User: How can a small binder grip a mostly helical surface that mixes alanines, a methionine and tyrosines with polar groups and loop backbone? The target is a response regulator receiver protein from Burkholderiaceae.

Target: MTWQSARTRIWTGRTVESAANKFRVLVVDDNVDAADALAMYLQYENLELRTAYGGRQAVDVAIAWGPHMVIMDSSMPDCNGIEAAQHMRADARTSHIAIIAFTALDENEVRRHLADNEFDAYCQKGEPPSRLVALLARLTKK

Starting minibinder: MKSKKYKKYLKIRRKIIKELKKTKNSPQKKREKKAKKLFKEFRAKGGNDPKQILVLKILLTLHSVHNVDPDELDKFLEFAMDKFN

This is the structural model for those sequences.
Amino acid sequence: MTWQSARTRIWTGRTVESAANKFRVLVVDDNVDAADALAMYLQYENLELRTAYGGRQAVDVAIAWGPHMVIMDSSMPDCNGIEAAQHMRADARTSHIAIIAFTALDENEVRRHLADNEFDAYCQKGEPPSRLVALLARLTKK
Amino acid sequence: MKSKKYKKYLKIRRKIIKELKKTKNSPQKKREKKAKKLFKEFRAKGGNDPKQILVLKILLTLHSVHNVDPDELDKFLEFAMDKFN
Repeated sequence: MTWQSARTRIWTGRTVESAANKFRVLVVDDNVDAADALAMYLQYENLELRTAYGGRQAVDVAIAWGPHMVIMDSSMPDCNGIEAAQHMRADARTSHIAIIAFTALDENEVRRHLADNEFDAYCQKGEPPSRLVALLARLTKK
Repeated sequence: MKSKKYKKYLKIRRKIIKELKKTKNSPQKKREKKAKKLFKEFRAKGGNDPKQILVLKILLTLHSVHNVDPDELDKFLEFAMDKFN
């Protein structure tokens, strides 16, 4: 197994950069406690964090706040992560954001339902958050 | 100097981490059941400080939902105490 195992994967060449040495990350999960706990953990990793608890709210926050990266739960019931990612890609204000599919589903199952540009990377839920931090670092330009 | 209440909280927290090791890498339902039980026990023993409640809720969620290794939770707790205290 490489550090880019079957439970984490980069899918596109999209990268982001920040002039301020900190990256803004939006955590999206309809489980409020899960989103808040992950966001607090990621502040430990010297990132700027906000949360959203549904796909519609995620699109609104992405437009207003301008995150560099979004960690998207692809299984949200009302506006699932795929639909939210599609909305972000369709809007010039958000189309450049690096989007990570963060889901309990296996990579192959998620990949079957996606066009090429909706998500830039995949991380399976249940991996330690340190794996997610490493993935986020790979999406940045140096 | 730390209060007697704070020292009691630290002992309870260490016991919680020890108990979470029993569900390390277990299925999520099992980790969630353990976390709920531990949180109820903390509250039943008089754990009503809002900051302590918040810190423990975050810690238990990191294990139960995000499968954080209980050994790594000690490192996160040092960071979280700086943020909340």

Model: It has to cover nonpolar surface without stranding hydrogen-bonding groups. The binder's third helix lies against target Ala34 and Ala37, the following loop meets target Gly126 and Pro129, and its fourth helix covers target Met40, Tyr41 and Tyr44. All structures and effects on binding here are a model's predictions, presumably reasonable but not measured.

User: What happens with binder edits Asn67 to Leu and Phe84 to Thr?

Model: A large predicted loss, with no reliable placement on the target. In the starting design, Asn67 hydrogen-bonds to the backbone of target Gly126, and Phe84 rests on target Met40. Leucine's side chain cannot hydrogen-bond and threonine offers less nonpolar surface, so either could contribute.

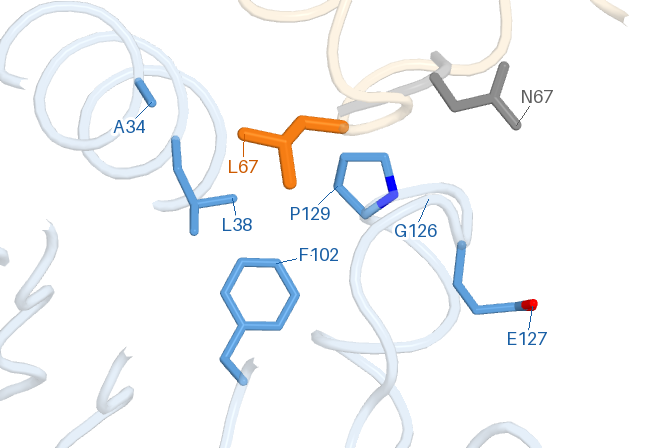
Asn67 to Leu, overlaid on the earlier pose near target Gly126, with the old side chain gray, the new orange and target residues blue. Throughout, dashed lines are the polar contacts of just the one model drawn; the text follows the consensus of the predictions, so the two can differ.

User: And Leu62 to Ile alone?

Model: That gives a predicted loss. Leu62, in the third helix, sits against target Ala37, whereas the mutant's position is uncertain. The side chains are equal in size, so branching nearer the backbone may spoil the fit.

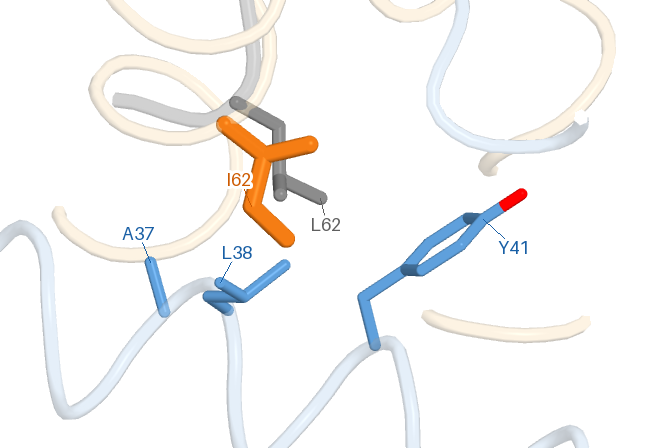
Leu62 to Ile beside target Ala37, Leu38 and Tyr41.

User: What about Asn67 to Thr with Phe76 to Met?

Model: The prediction is essentially unchanged, so the start remains the running best. Thr67 only grazes target Gly126, losing the hydrogen bond. In the fourth helix, Met76 keeps target Tyr41 and trades Met40 for Tyr44, adding a backbone hydrogen bond there. These changes may offset each other.

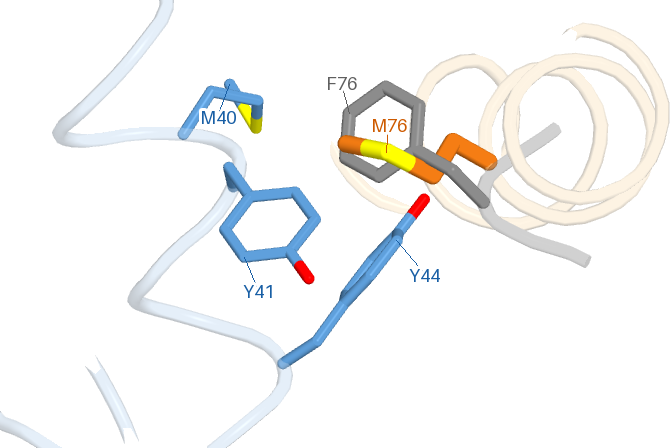
Phe76 to Met among target Met40, Tyr41 and Tyr44.

User: And Phe76 to Leu?

Model: No appreciable predicted change. Leucine likewise meets target Tyr41 and Tyr44 instead of Met40 and Tyr41, while binder Glu72 gains a hydrogen bond to target Tyr41. A ring seems dispensable at position 76.

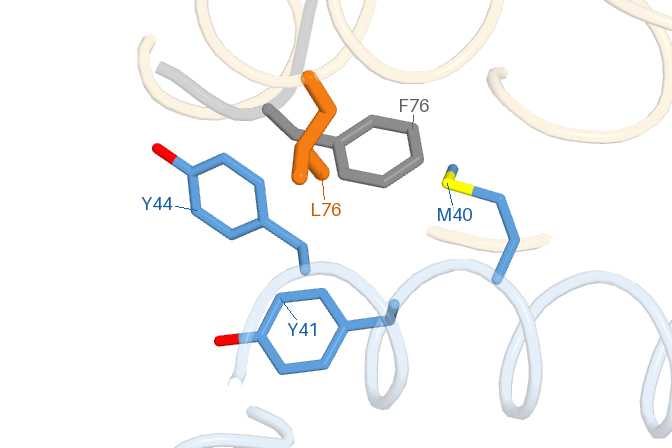
Phe76 to Leu facing target Met40, Tyr41 and Tyr44.

User: How do Ile58 to Trp, Leu62 to Lys and Phe79 to Gly fare?

Model: They bring a large predicted loss, and no dependable complex. Ile58 and Leu62 originally flank target Ala37, which probably takes bulk or charge poorly. Glycine removes the side chain covering target Gln43 and Tyr44 and may loosen the helix. The effects cannot be separated.

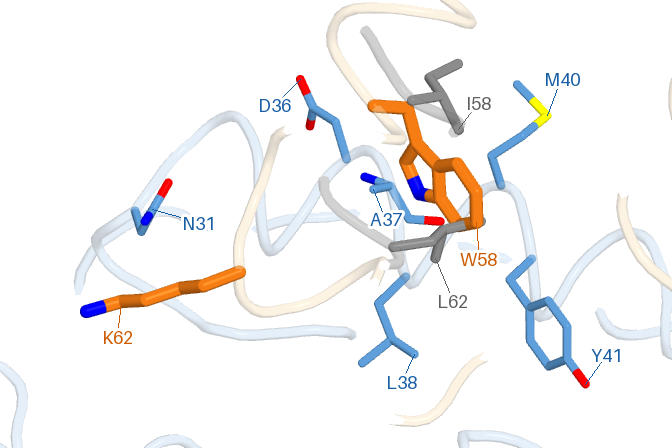
Ile58 to Trp and Leu62 to Lys, overlaid on the earlier pose near target Ala37, Met40 and Tyr41.

User: What of Lys57 to His plus Thr61 to Phe?

Model: This mutant shows a predicted loss, and its docking is unresolved. Beforehand, Lys57 brushes target Asp33, while Thr61 lies against Asp33 and Ala37. A phenyl ring may be too large for that partly polar spot, though neither edit is tested alone.

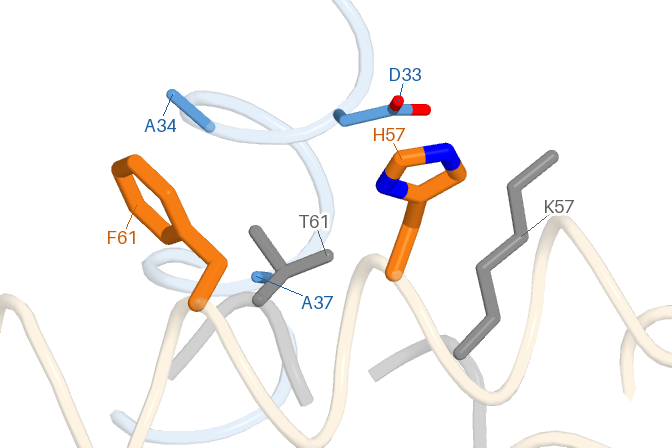
Thr61 to Phe and Lys57 to His near target Asp33 and Ala37.

User: Suppose Thr61 to His accompanies Leu62 to Trp?

Model: The predicted loss is large. Both original residues touch target Ala37, and enlarging them plausibly forces the helices apart, although there is no trustworthy arrangement to inspect.

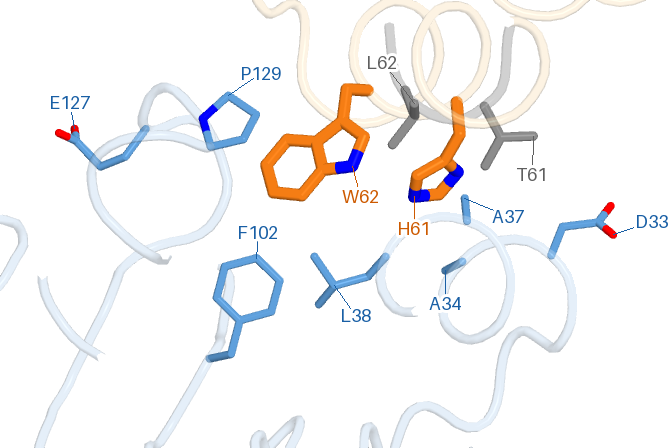
Leu62 to Trp and Thr61 to His around target Asp33, Ala37 and Leu38.

User: And Leu62 to Val with His66 to Trp?

Model: A predicted loss, with the binding mode uncertain. His66 normally hydrogen-bonds to the backbone of target Ala34 and nestles against Leu38 and Phe102. Tryptophan may not reproduce that geometry, and valine may reach target Ala37 less well than leucine.

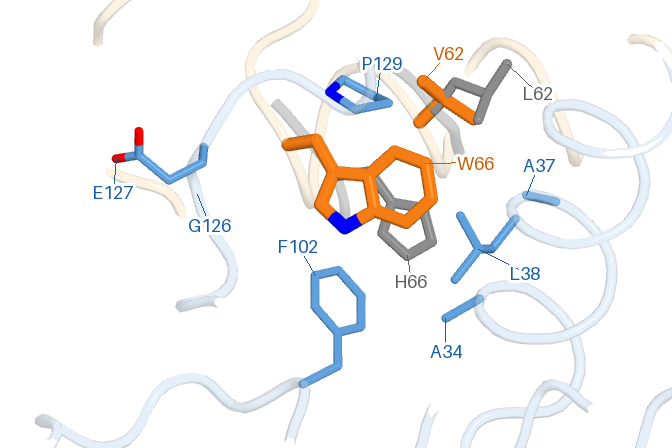
His66 to Trp and Leu62 to Val by target Ala34, Ala37, Leu38 and Phe102.

User: What follows from His66 to Asn, Asn67 to Ser and Val68 to Arg?

Model: Together they yield a predicted loss and no settled pose. They alter the binder's hydrogen-bond partners for target Ala34 and Gly126, and put a charge where valine meets target Pro129. Any of these could matter.

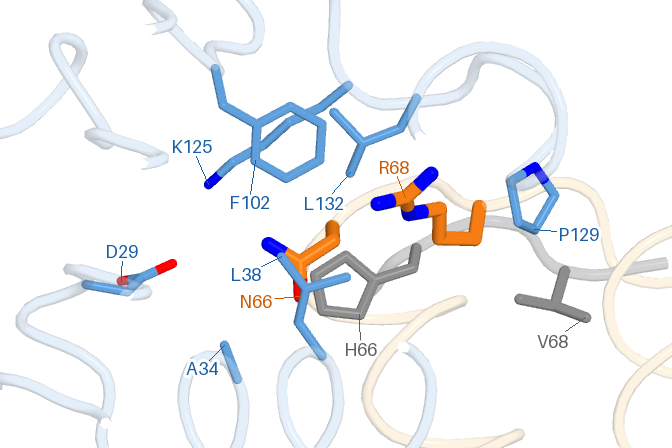
His66 to Asn and Val68 to Arg near target Ala34, Leu38 and Pro129.

User: How about Lys51 to Asp, Val65 to Met and Asn67 to Ser?

Model: The result is a large predicted loss, without a convincing placement. Serine may be too short for Asn67's bond to target Gly126. But Lys51 has no stable target contact and Val65 only skims target Ala34, so the contacts hardly explain the size.

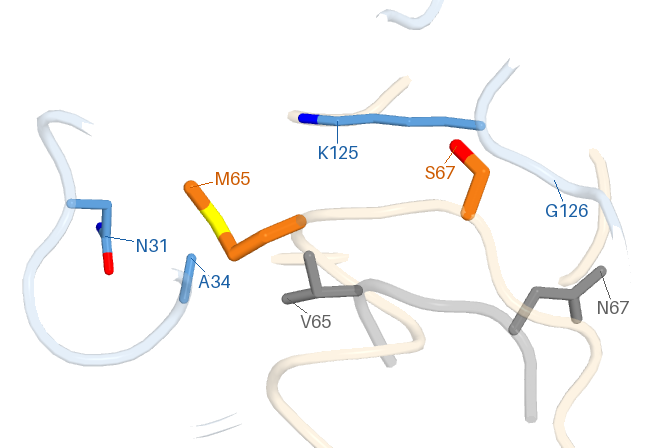
Val65 to Met and Asn67 to Ser beside target Ala34 and Gly126.

User: And Thr61 to Arg, Asn67 to Tyr and Phe79 to Val?

Model: A loss is predicted, and the new contacts are uncertain. Arginine might crowd target Ala37, tyrosine might forfeit the bond to target Gly126, and valine offers less than phenylalanine to cover target Gln43 and Tyr44.

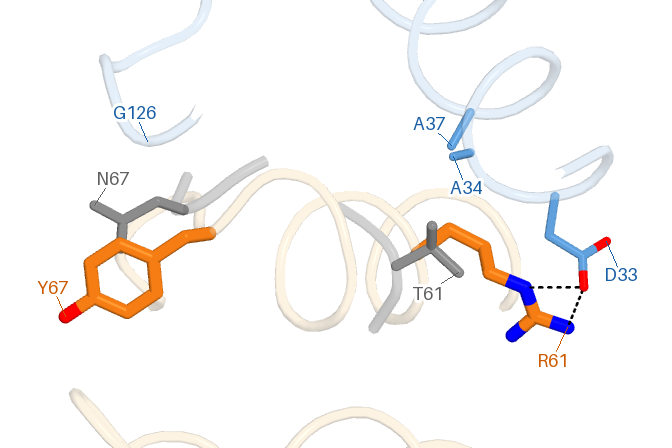
Thr61 to Arg and Asn67 to Tyr near target Asp33, Ala37 and Gly126.

User: What do Phe76 to Tyr, Phe79 to Ile and Phe84 to Ile do?

Model: They leave the prediction about level, and the start stays the running best. Tyr76 meets target Tyr41 and Tyr44, and Ile79 retains Tyr44. Ile84 lets go of target Met40, which binder Ala80 now touches. This helix appears to accept several largely nonpolar arrangements.

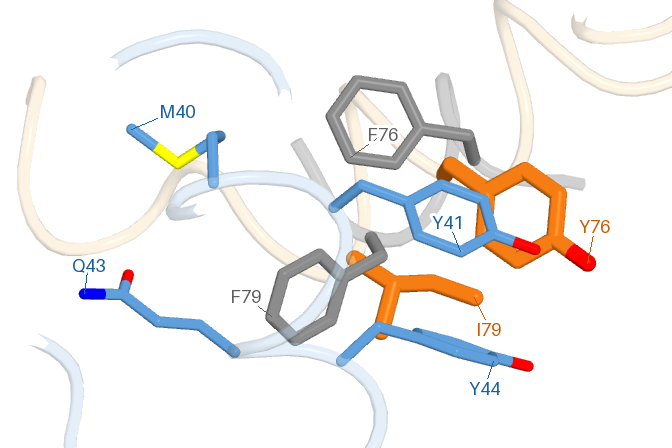
Phe76 to Tyr and Phe79 to Ile along target Met40, Tyr41, Gln43 and Tyr44.

User: And Leu54 to Arg?

Model: A predicted gain makes this mutant the running best. Neither side chain holds a steady target contact from this third-helix position, though binder Leu62 now also reaches target Tyr41. Long-range attraction to target Asp36 is conceivable, but the contacts establish no cause.

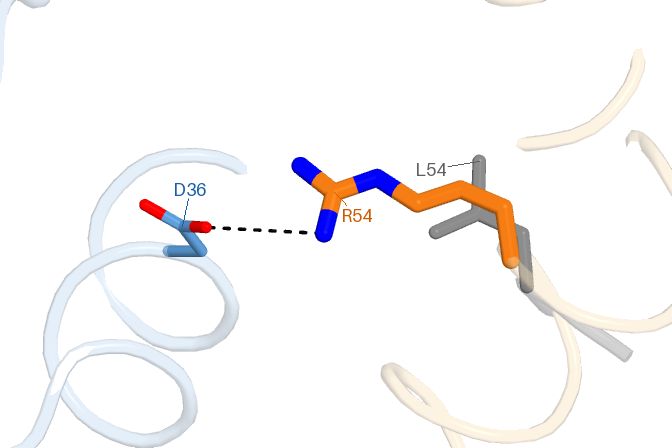
Leu54 to Arg with target Asp36.

User: What about adding Asn25 to Gly and Phe84 to Ile?

Model: The pair produces a predicted gain and is carried forward. Ile84 keeps phenylalanine's contact with target Met40, binder Phe79 joins it, and binder Lys83 meets target Gln43. Loop position 25 has no lasting target contact either way, but glycine could affect the fold, so neither edit earns sole credit.

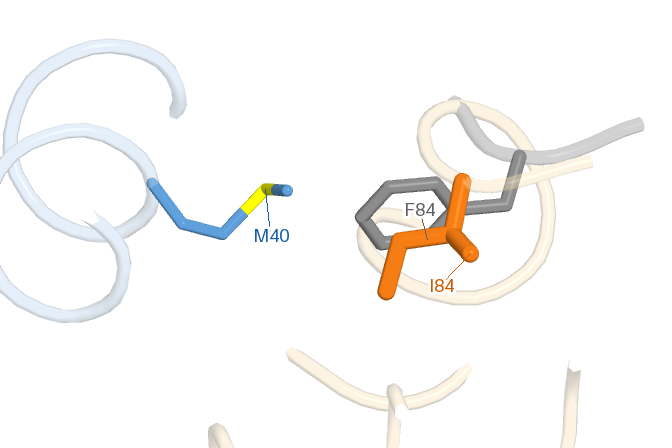
Phe84 to Ile next to target Met40.

User: And Val68 to Thr, Glu72 to Asp and Glu78 to Asp?

Model: With a predicted gain, all three enter the running best. Val68 by now touches target Tyr41 and Pro129, and the similarly shaped threonine keeps only Pro129. Asp72 newly brushes target Tyr44, position 78 stays out of contact, and binder Ala80 picks up target Met40. These small shifts do not clearly explain the gain.

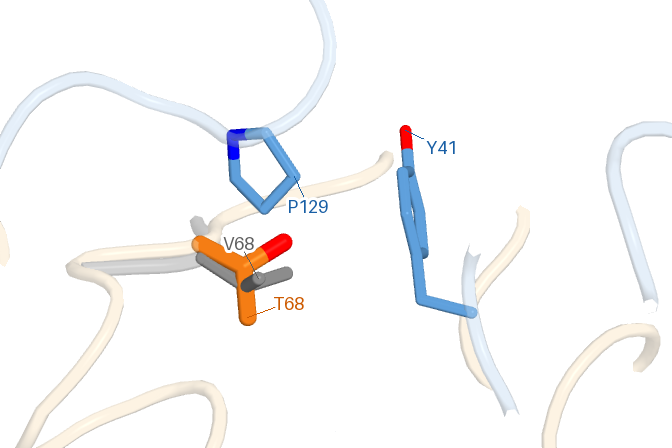
Val68 to Thr near target Tyr41 and Pro129.

User: What does Leu62 to Trp do alone in this design?

Model: It causes a large predicted loss and is dropped. Tryptophan keeps leucine's contacts with target Ala37 and Tyr41, adds Leu38 and Pro129, and hydrogen-bonds to the Ala37 backbone. Yet binder Ile58 leaves target Ala37, and binder His66 loses target Leu38 and its bond to Ala34, bonding to Gly126 instead. The big ring apparently makes its contacts at its neighbours' expense.

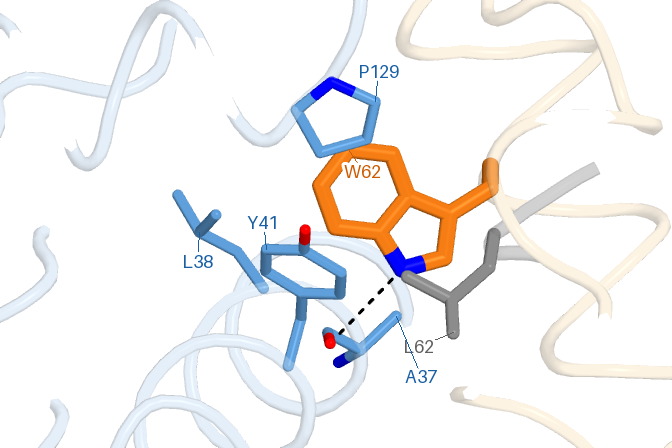
Leu62 to Trp amid target Ala37, Leu38, Tyr41 and Pro129.

User: How do Arg13 to Tyr, Glu32 to Leu and Ala80 to Leu fare?

Model: They give a predicted gain and a new running best. Leu80 touches target Met40 as alanine does, perhaps covering it better, while binder Phe79 and Ile84 withdraw from it. Binder His66 gains target Pro129, and Thr61 loses target Asp33. Positions 13 and 32, in the first and second helices, stay off the interface but might contribute through the fold.

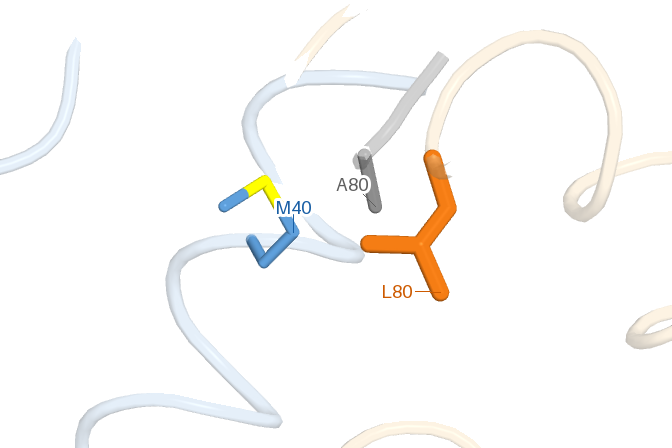
Ala80 to Leu beside target Met40.

User: And Asp78 to Glu?

Model: The predicted effect is neutral, so Asp78 stays. Neither side chain steadily touches the target, and the charge is the same, which probably explains it.

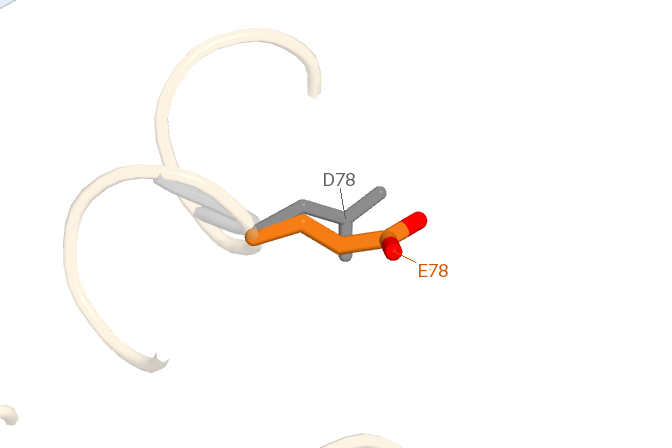
Asp78 to Glu, with no target residue close enough to draw.

User: Which design comes out best, and what does this target want?

Model: The best carries Arg13 to Tyr, Asn25 to Gly, Glu32 to Leu, Leu54 to Arg, Val68 to Thr, Glu72 to Asp, Glu78 to Asp, Ala80 to Leu and Phe84 to Ile. It shows a large predicted gain over the start, with a confidently modelled interface.

Its sequence: MKSKKYKKYLKIYRKIIKELKKTKGSPQKKRLKKAKKLFKEFRAKGGNDPKQIRVLKILLTLHSVHNTDPDDLDKFLDFLMDKIN

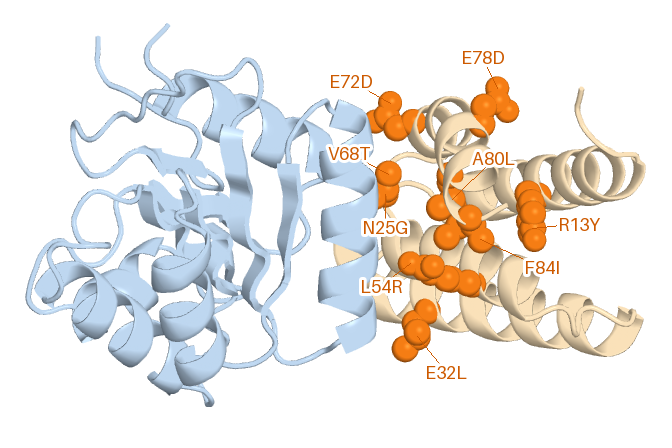
The final complex, target pale blue and binder pale orange, with side chains that differ from the start as orange spheres.

The predictions favor a close fit around target Ala37, supplied by binder Ile58, a small Thr61 and especially Leu62, where even isoleucine loses ground. They favor keeping binder His66 and Asn67 as polar partners for the backbone of target Ala34 and Gly126, although that evidence comes from combined edits and a mutant with Thr67 holds level. A compact residue at binder position 68 suits target Pro129.

The target's Met40, Tyr41 and Tyr44 patch appears more forgiving, taking aromatic or sizeable aliphatic side chains at binder positions 76 and 79, with Leu80 over Met40 in the best design. Binder Arg54 is also favored, despite lacking a steady contact. The predictions argue against bulk or charge at binder positions 61 and 62, and against any added contact that displaces the surrounding packing and hydrogen bonds.